The target is a transcriptional regulator from Bacteroidota, possibly just one domain of it.

Target sequence: MELRRDVFQAIADPTRRQIIEMLAASDMNMRSVADHFDMSRQAVALHMKVLEACGMLTITRSGREKHCTIIPAKLSEVHAWTEQFRSFWTAKLASLRQLVENGATELPAATVPQPGLHKKRKK

Starting binder sequence: MSEEVMREMTEDLIEVMRMVREKLREGDINLEKALKILKELREGADIAIFLVKMYLKFVAGPDDEGLNNILRMLYEDRERLSELIGEVEAAM

Structure prediction before any mutation:
Amino acid sequence: MELRRDVFQAIADPTRRQIIEMLAASDMNMRSVADHFDMSRQAVALHMKVLEACGMLTITRSGREKHCTIIPAKLSEVHAWTEQFRSFWTAKLASLRQLVENGATELPAATVPQPGLHKKRKK
Amino acid sequence: MSEEVMREMTEDLIEVMRMVREKLREGDINLEKALKILKELREGADIAIFLVKMYLKFVAGPDDEGLNNILRMLYEDRERLSELIGEVEAAM
């Protein structure tokens, strides 16, 4: 996974995806966003700061409240997202193919019941 | 991303899933590792679905035929992954 793509990691969290979807429907203040989730205001604020740091939203003061507005510019970078997704997909399918080919060598009873030592640590 | 690229990715998924199912029936695959990778693929599909939906809303417009076809293919792949995940979990 390409780590320079902080936006991809930021939206990997379902809560953050839901926040973006809510703000895509209408601008909201911070309190209104937090009210939709069963978590502390601090937890929601951390999610919002991650999204702000990635440039996906802005938080601006309007009186006593903080208003949250989506910045669609990152979403317009579709070429970067497409290549990253394709690379991810290909790599994960290659890993599954490897499991199919390795089959029985990866199923000793010691591997299944506990995190035991095994021979794959050379790398 | 074009419909052709998405179709190729879906065909790859379907092929690998058949291989996984064969080994699952034989009991010749690491169930925990397979489950982890399948769940990661499903999460990736969820992210891709989200991005296509946002691109349709903010950039392309809701009636873009190619992107809606891609979205449909992504939902179908997510469903395929959920089905196989359930099969692997039932075998554990």

Nothing here is measured in a lab: every structure and outcome is a computer prediction.

Q: Comment on whether p.Gly27Asn with p.Glu79Arg favours or disfavours binding to the target.

A: The prediction is that it does neither, so the starting design remains the running best. Asn27, in a binder loop, only grazes target Ala104, and position 79, in the binder's third helix, makes no lasting contact with either charge.

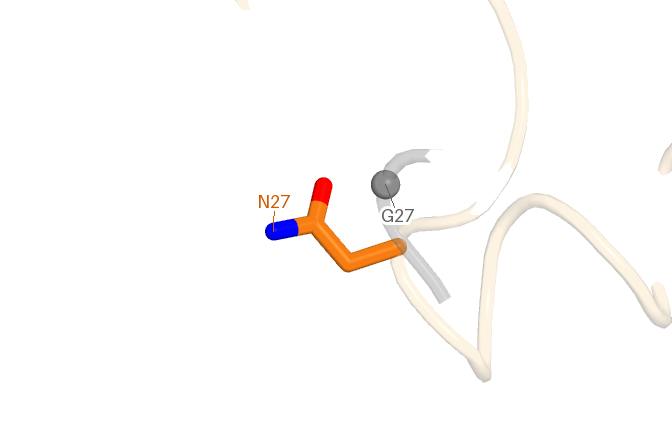
Close-up of p.Gly27Asn, with the old side chain gray and the new one orange; target residues, blue in these close-ups, are too distant to appear. Throughout, dashed lines are the polar contacts of just the one model drawn; the discussion ignores those that don't recur across predictions.

Q: What happens to binding when the binder carries p.Asp28Asn, p.Ile47Leu, p.Ala48Leu and p.Phe58Met?

A: Predicted binding improves, and this mutant becomes the running best. Loop residue Asn28 keeps the hydrogen bond to the target's Ala104 backbone. In the binder's second helix, Leu47 adds target Arg17 to its contacts with Phe8, Ile11 and Ala12, while Leu48 stays against target Phe85. Met58 keeps target Ala24, Ile70 and Leu75 but gives up Pro72. Better hydrophobic fit may explain the gain, though no single mutation can be credited.

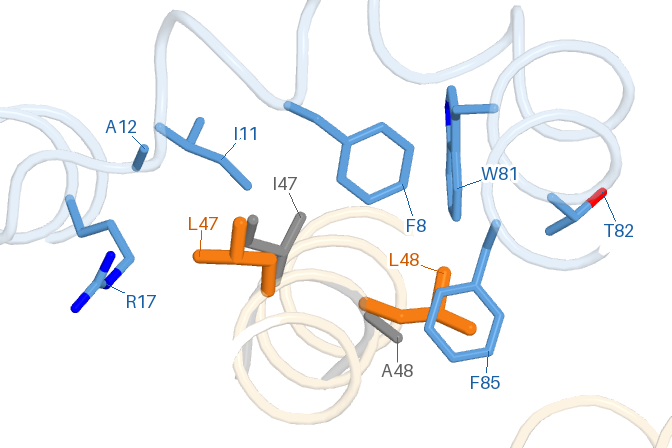
p.Ile47Leu and p.Ala48Leu beside target Phe8, Ile11, Ala12, Arg17 and Phe85.

Q: Say whether p.Val5Glu with p.Leu47Val hurts or helps binding.

A: Neither, as modelled, and the running best stands. In the binder's first helix, Glu5 replaces packing against target Arg86 with a salt bridge. The shorter Val47 holds target Phe8 and Ile11 but loses Ala12 and Arg17. A gain and a loss may cancel, or both may be minor.

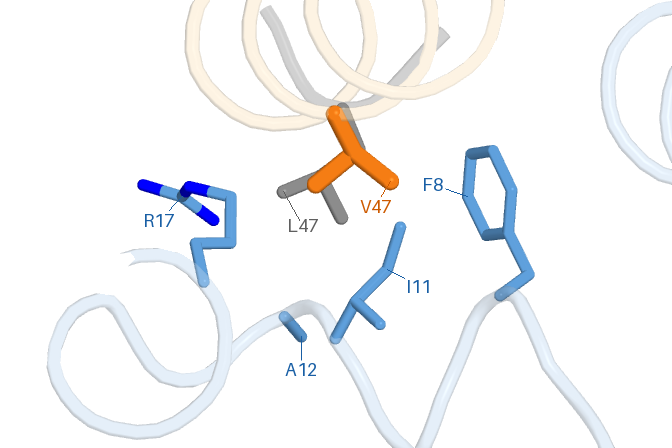
p.Leu47Val beside target Phe8, Ile11, Ala12 and Arg17.

Q: Does p.Phe50Tyr with p.Tyr55Phe reduce affinity for the target?

A: Yes, predicted affinity decreases, and the pair is dropped. Both sit in the binder's second helix. Tyr50 still lies against target Ile11, Arg17, Ile20 and Glu21, adding hydrogen bonds to Glu21 and the Arg17 backbone. Phe55 retains target Leu75, Ser76, Val78 and Trp81. Binder Lys57 loses target Ala24, but the contacts do not really explain the decline.

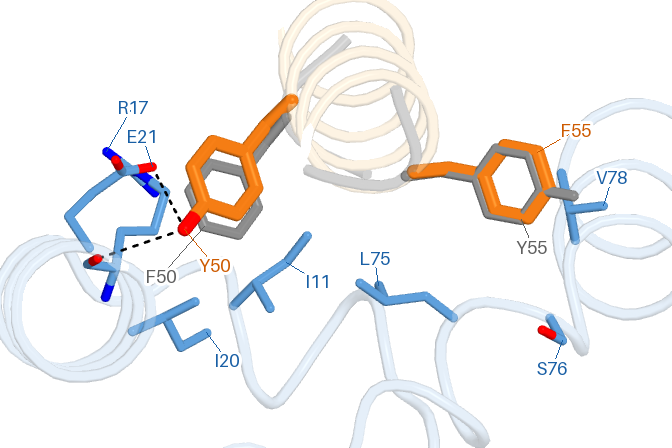
p.Phe50Tyr and p.Tyr55Phe among target Ile11, Arg17, Ile20, Glu21, Leu75 and Val78.

Q: Comment on whether combining p.Met1Leu, p.Lys23Trp, p.Lys33Trp and p.Asp77Phe favours or disfavours binding.

A: It strongly disfavours predicted binding and is set aside. The four positions, spread over the binder, keep their respective target partners: Thr82, Val100, Leu99 and Trp89. Elsewhere, binder Met9 loses a backbone hydrogen bond to target Trp89, and binder Leu13 and Ile29 lose target Leu93 and Leu99. Three bulky aromatics in place of charged residues may disturb the surrounding fit.

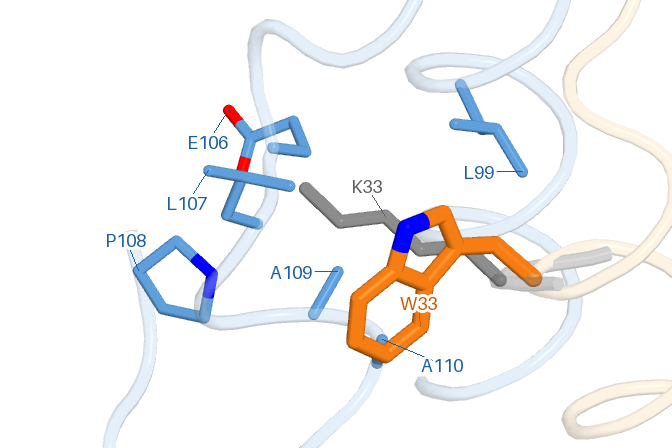
p.Lys33Trp beside target Leu99 and residues Glu106 to Ala110.

Q: What happens to binding when the binder carries p.Asp12Met and p.Leu41Arg?

A: Predicted binding deteriorates sharply, and neither mutation is kept. Before, first-helix Asp12 touches target Leu93 and forms a salt bridge with Arg97, while second-helix Leu41 rests on target Trp89, Lys92 and Leu93. The mutant cannot be placed reliably, so its contacts are unknown. Removing the salt bridge could be costly, as could putting a positive charge in a hydrophobic site beside target Lys92.

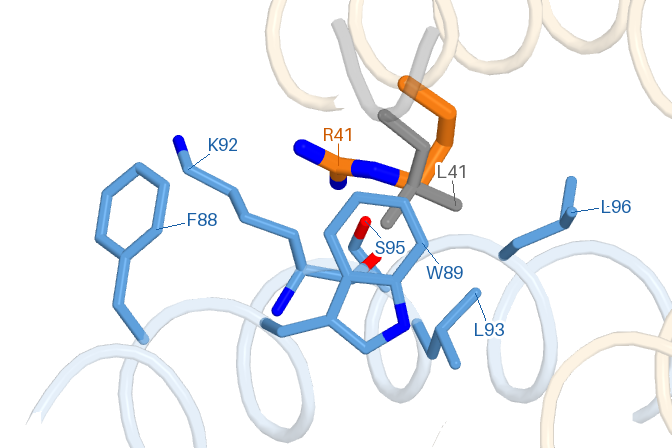
p.Leu41Arg with target Phe88, Trp89, Lys92, Leu93 and Leu96.

Q: Say whether p.Leu41Phe with p.Lys57Arg hurts or helps binding.

A: It hurts in the prediction, leaving the running best unchanged. Phe41 keeps leucine's contacts and adds target Leu96, while Arg57, further along the helix, only brushes target Glu21, Ala24 and Ala25, where lysine rests on Ala24. Binder Asp12 loses target Leu93 and its salt bridge to Arg97. The larger ring may be displacing its neighbours.

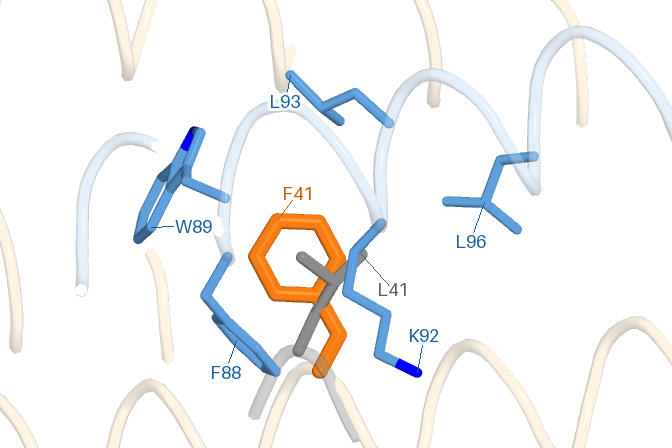
p.Leu41Phe beside target Trp89, Lys92, Leu93 and Leu96.

Q: Does p.Ile37Thr with p.Leu47Tyr reduce affinity for the target?

A: Yes, predicted affinity falls steeply, and the mutant is discarded. In the binder's second helix, Thr37 keeps target Lys92 and Leu96 but loses Ser95. Tyr47 retains only target Ala12, giving up Phe8, Ile11 and Arg17. Its large, polar-tipped ring probably fits poorly where leucine sits, although Thr37 may contribute.

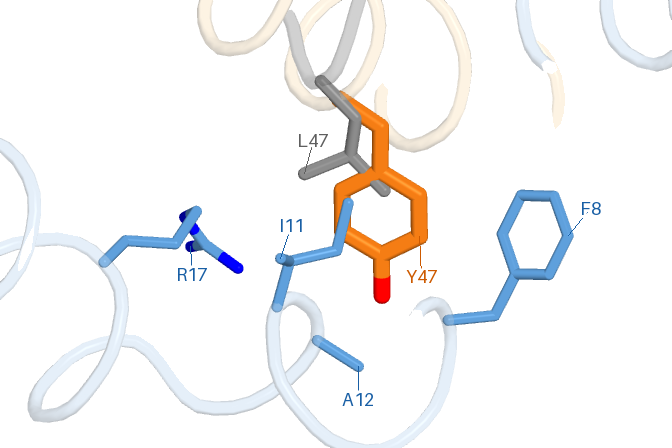
p.Leu47Tyr beside target Phe8, Ile11, Ala12 and Arg17.

Q: Comment on whether combining p.Asn28Asp, p.Leu48Ala, p.Met58Phe and p.Leu67Ala favours or disfavours binding.

A: It disfavours predicted binding, so the three reversions and Ala67 are all dropped. Asp28 keeps the backbone hydrogen bond to target Ala104, Ala48 touches target Trp81 and Phe85, and Phe58 regains target Pro72. However, binder Leu51 loses target Val7 and Phe8, and binder Met54 loses target Ile20. The reversions may undo the earlier gain, but third-helix position 67, which makes no stable target contact, could matter through the binder's own packing.

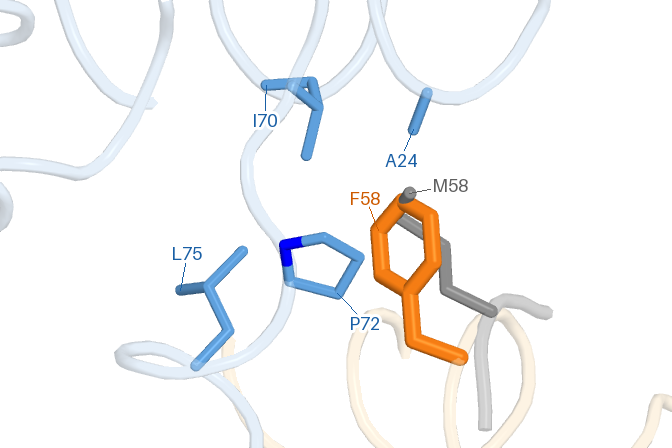
p.Met58Phe beside target Ala24, Ile70, Pro72 and Leu75.

Q: What happens to binding when the binder carries p.Met1Val and p.Met58Asn?

A: Binding is expected to deteriorate, and the running best stays. Val1, at the binder's tip, keeps target Thr82 and adds Glu83. Asn58 loses target Ile70 and barely reaches Ala24 and Leu75. A short, polar amide probably covers this hydrophobic patch less well than methionine.

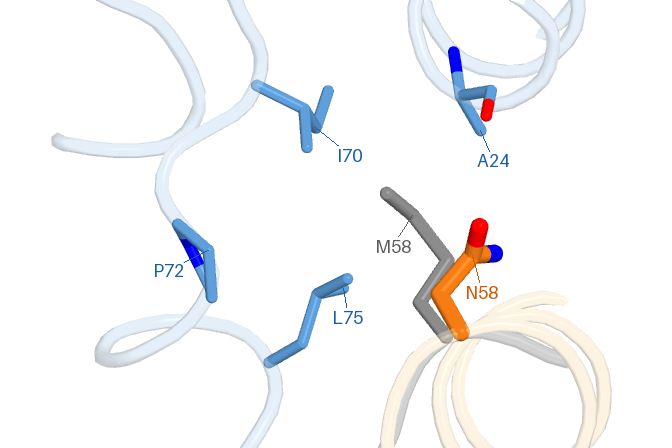
p.Met58Asn beside target Ala24, Ile70, Pro72 and Leu75.

Q: Say whether p.Ala45Val with p.Val59Ile hurts or helps binding.

A: It helps, as modelled, and the mutant becomes the running best. Both mutations enlarge a hydrophobic side chain in the binder's second helix. Ala45 only skims target Phe85 and Trp89, whereas Val45 settles against Trp89. Ile59 keeps target Leu75 and adds Ser76. Filling small gaps plausibly outweighs the losses, which include target Leu93 for binder Asp12 and Leu13.

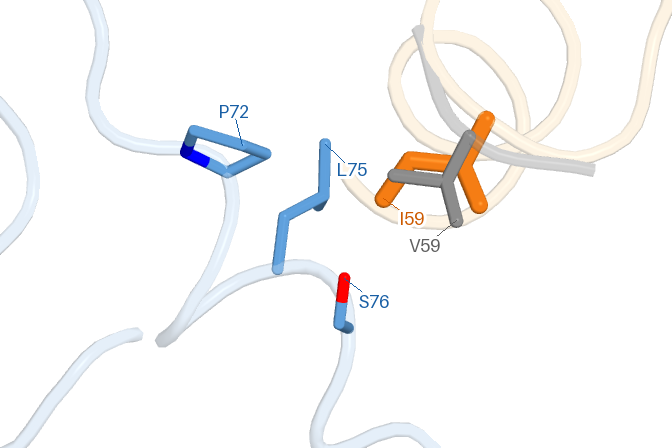
p.Val59Ile beside target Pro72, Leu75 and Ser76.

Q: Does combining p.Leu13Val, p.Asn30Gln, p.Leu47Val and p.Met54Ile reduce affinity for the target?

A: Yes, computed affinity decreases, and none is carried forward. Val13 and Ile54 keep target Trp89 and Leu75 respectively, and loop residue Gln30 gains firmer contact with target Leu99. Val47 loses target Arg17, and binder Met9 loses target Arg86 and its hydrogen bond to Trp89. Three new beta-branched residues may suit the helices less well, but Val47 appears in an earlier neutral mutant, so it cannot simply be blamed.

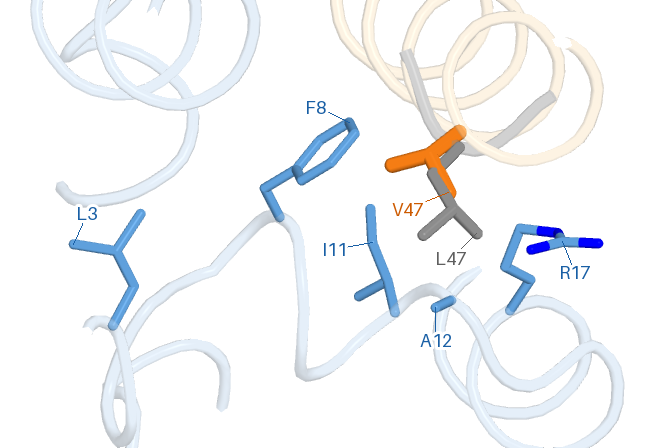
p.Leu47Val beside target Leu3, Phe8, Ile11, Ala12 and Arg17.

Q: Comment on whether p.Ala34Ser with p.Phe50Asp favours or disfavours binding.

A: It heavily disfavours predicted binding and is not kept. Second-helix position 34 scarcely touches target Leu96 and Leu99 either way. Asp50 forms a salt bridge with target Arg17 but abandons the ring's packing on Ile11, Arg17, Ile20 and Glu21, and binder Leu47 loses target Phe8 and Ile11. The charge pair seems a poor substitute for broad nonpolar contact.

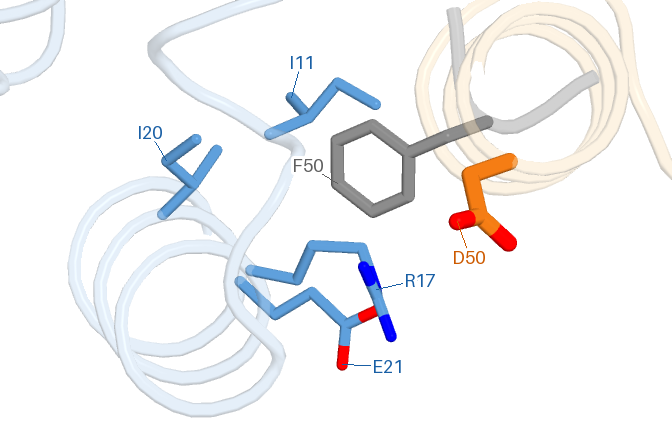
p.Phe50Asp beside target Ile11, Arg17, Ile20 and Glu21.

Q: What happens to binding when the binder carries p.Phe50Met and p.Tyr55Gln?

A: Predicted binding deteriorates greatly, so both original rings stay. Met50 holds target Ile11, Arg17 and Ile20 but loses Glu21. Gln55 keeps only target Val78, losing Leu75 and Trp81, and binder Leu51 comes away from target Val7 and Phe8. Flexible chains probably fill these sites less well than flat rings, though the two effects cannot be separated.

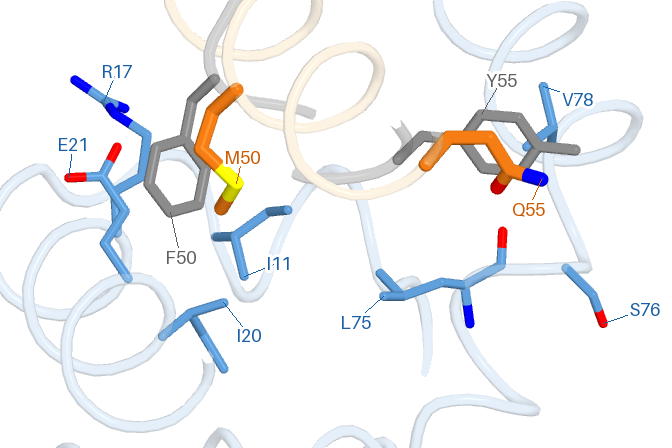
p.Phe50Met and p.Tyr55Gln among target Ile11, Arg17, Ile20, Glu21, Leu75 and Val78.

Q: Say whether combining p.Leu47Gln, p.Leu51Met, p.Met54Tyr and p.Tyr55Leu hurts or helps binding.

A: It hurts predicted binding badly, and the mutant is dropped. Along the binder's second helix, Gln47 loses target Ile11 and Arg17, Met51 loses target Val7 and Phe8, and Leu55 loses target Leu75 and Trp81. Tyr54 adds target Ile20, apparently too little to offset the thinner packing around it.

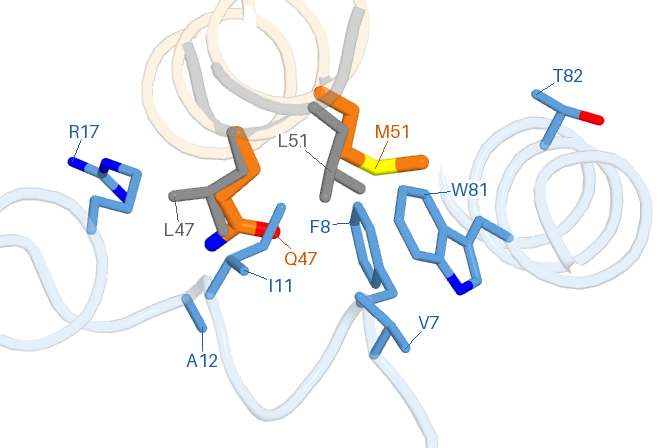
p.Leu47Gln and p.Leu51Met beside target Val7, Phe8, Ile11, Arg17 and Trp81.

Q: Does p.Ile37Ala with p.Asp77Ile reduce affinity for the target?

A: No, predicted affinity holds steady, and the running best is retained. Ala37 keeps target Leu96 but loses Lys92 and Ser95, while third-helix Ile77 leans on target Trp89, which aspartate hardly reaches. Either the changes offset each other or position 37 tolerates trimming, which would point to Tyr47 as the larger problem in the earlier Thr37 mutant.

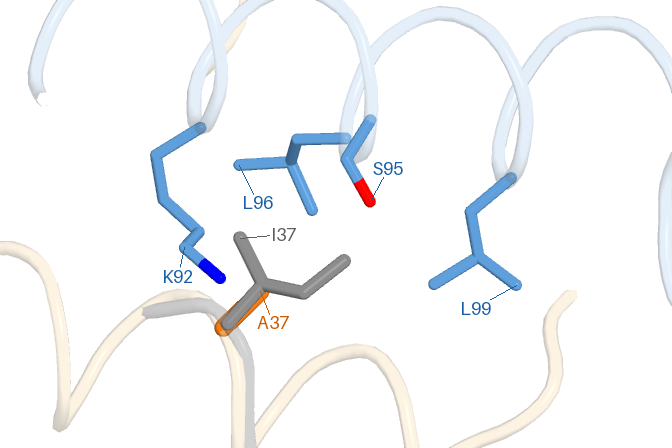
p.Ile37Ala beside target Lys92, Ser95, Leu96 and Leu99.

The overall best design carries p.Asp28Asn, p.Ala45Val, p.Ile47Leu, p.Ala48Leu, p.Phe58Met and p.Val59Ile. Its modelled interface is confident, and it is predicted to bind far better than the starting design.

Final binder sequence: MSEEVMREMTEDLIEVMRMVREKLREGNINLEKALKILKELREGVDLLIFLVKMYLKMIAGPDDEGLNNILRMLYEDRERLSELIGEVEAAM

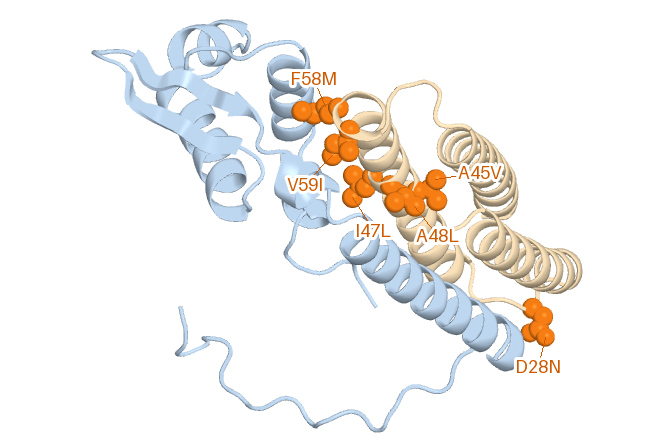
The whole final complex, with the target pale blue, the binder pale orange and side chains that differ from the start as orange spheres.

Against this target, the predictions favour a closely fitted hydrophobic face on the binder's second helix, though each preference is inferred from combined mutations. Leu47 and Leu51 cover the patch around target Phe8 and Ile11, Phe50 spans target Ile11 to Glu21, and Tyr55 meets target Leu75, Val78 and Trp81. Medium-sized nonpolar residues suit the rest: Leu41 and Val45 on target Trp89, Leu48 on target Trp81 and Phe85, and Met58 and Ile59 around target Leu75. Binder Met9, Leu13 and Val16 extend this packing over target Trp89 to Arg97, supported by polar links from binder Asn28 to the target's Ala104 backbone and from binder Glu40 to target Lys92.

The predictions argue against polar or charged replacements at binder positions 41, 47, 50 and 58, large rings at 41 or 47, several added aromatics at once, and giving up Phe50 or Tyr55. They favour modest increases in hydrophobic size where there is room over new polar bonds gained at the expense of packing.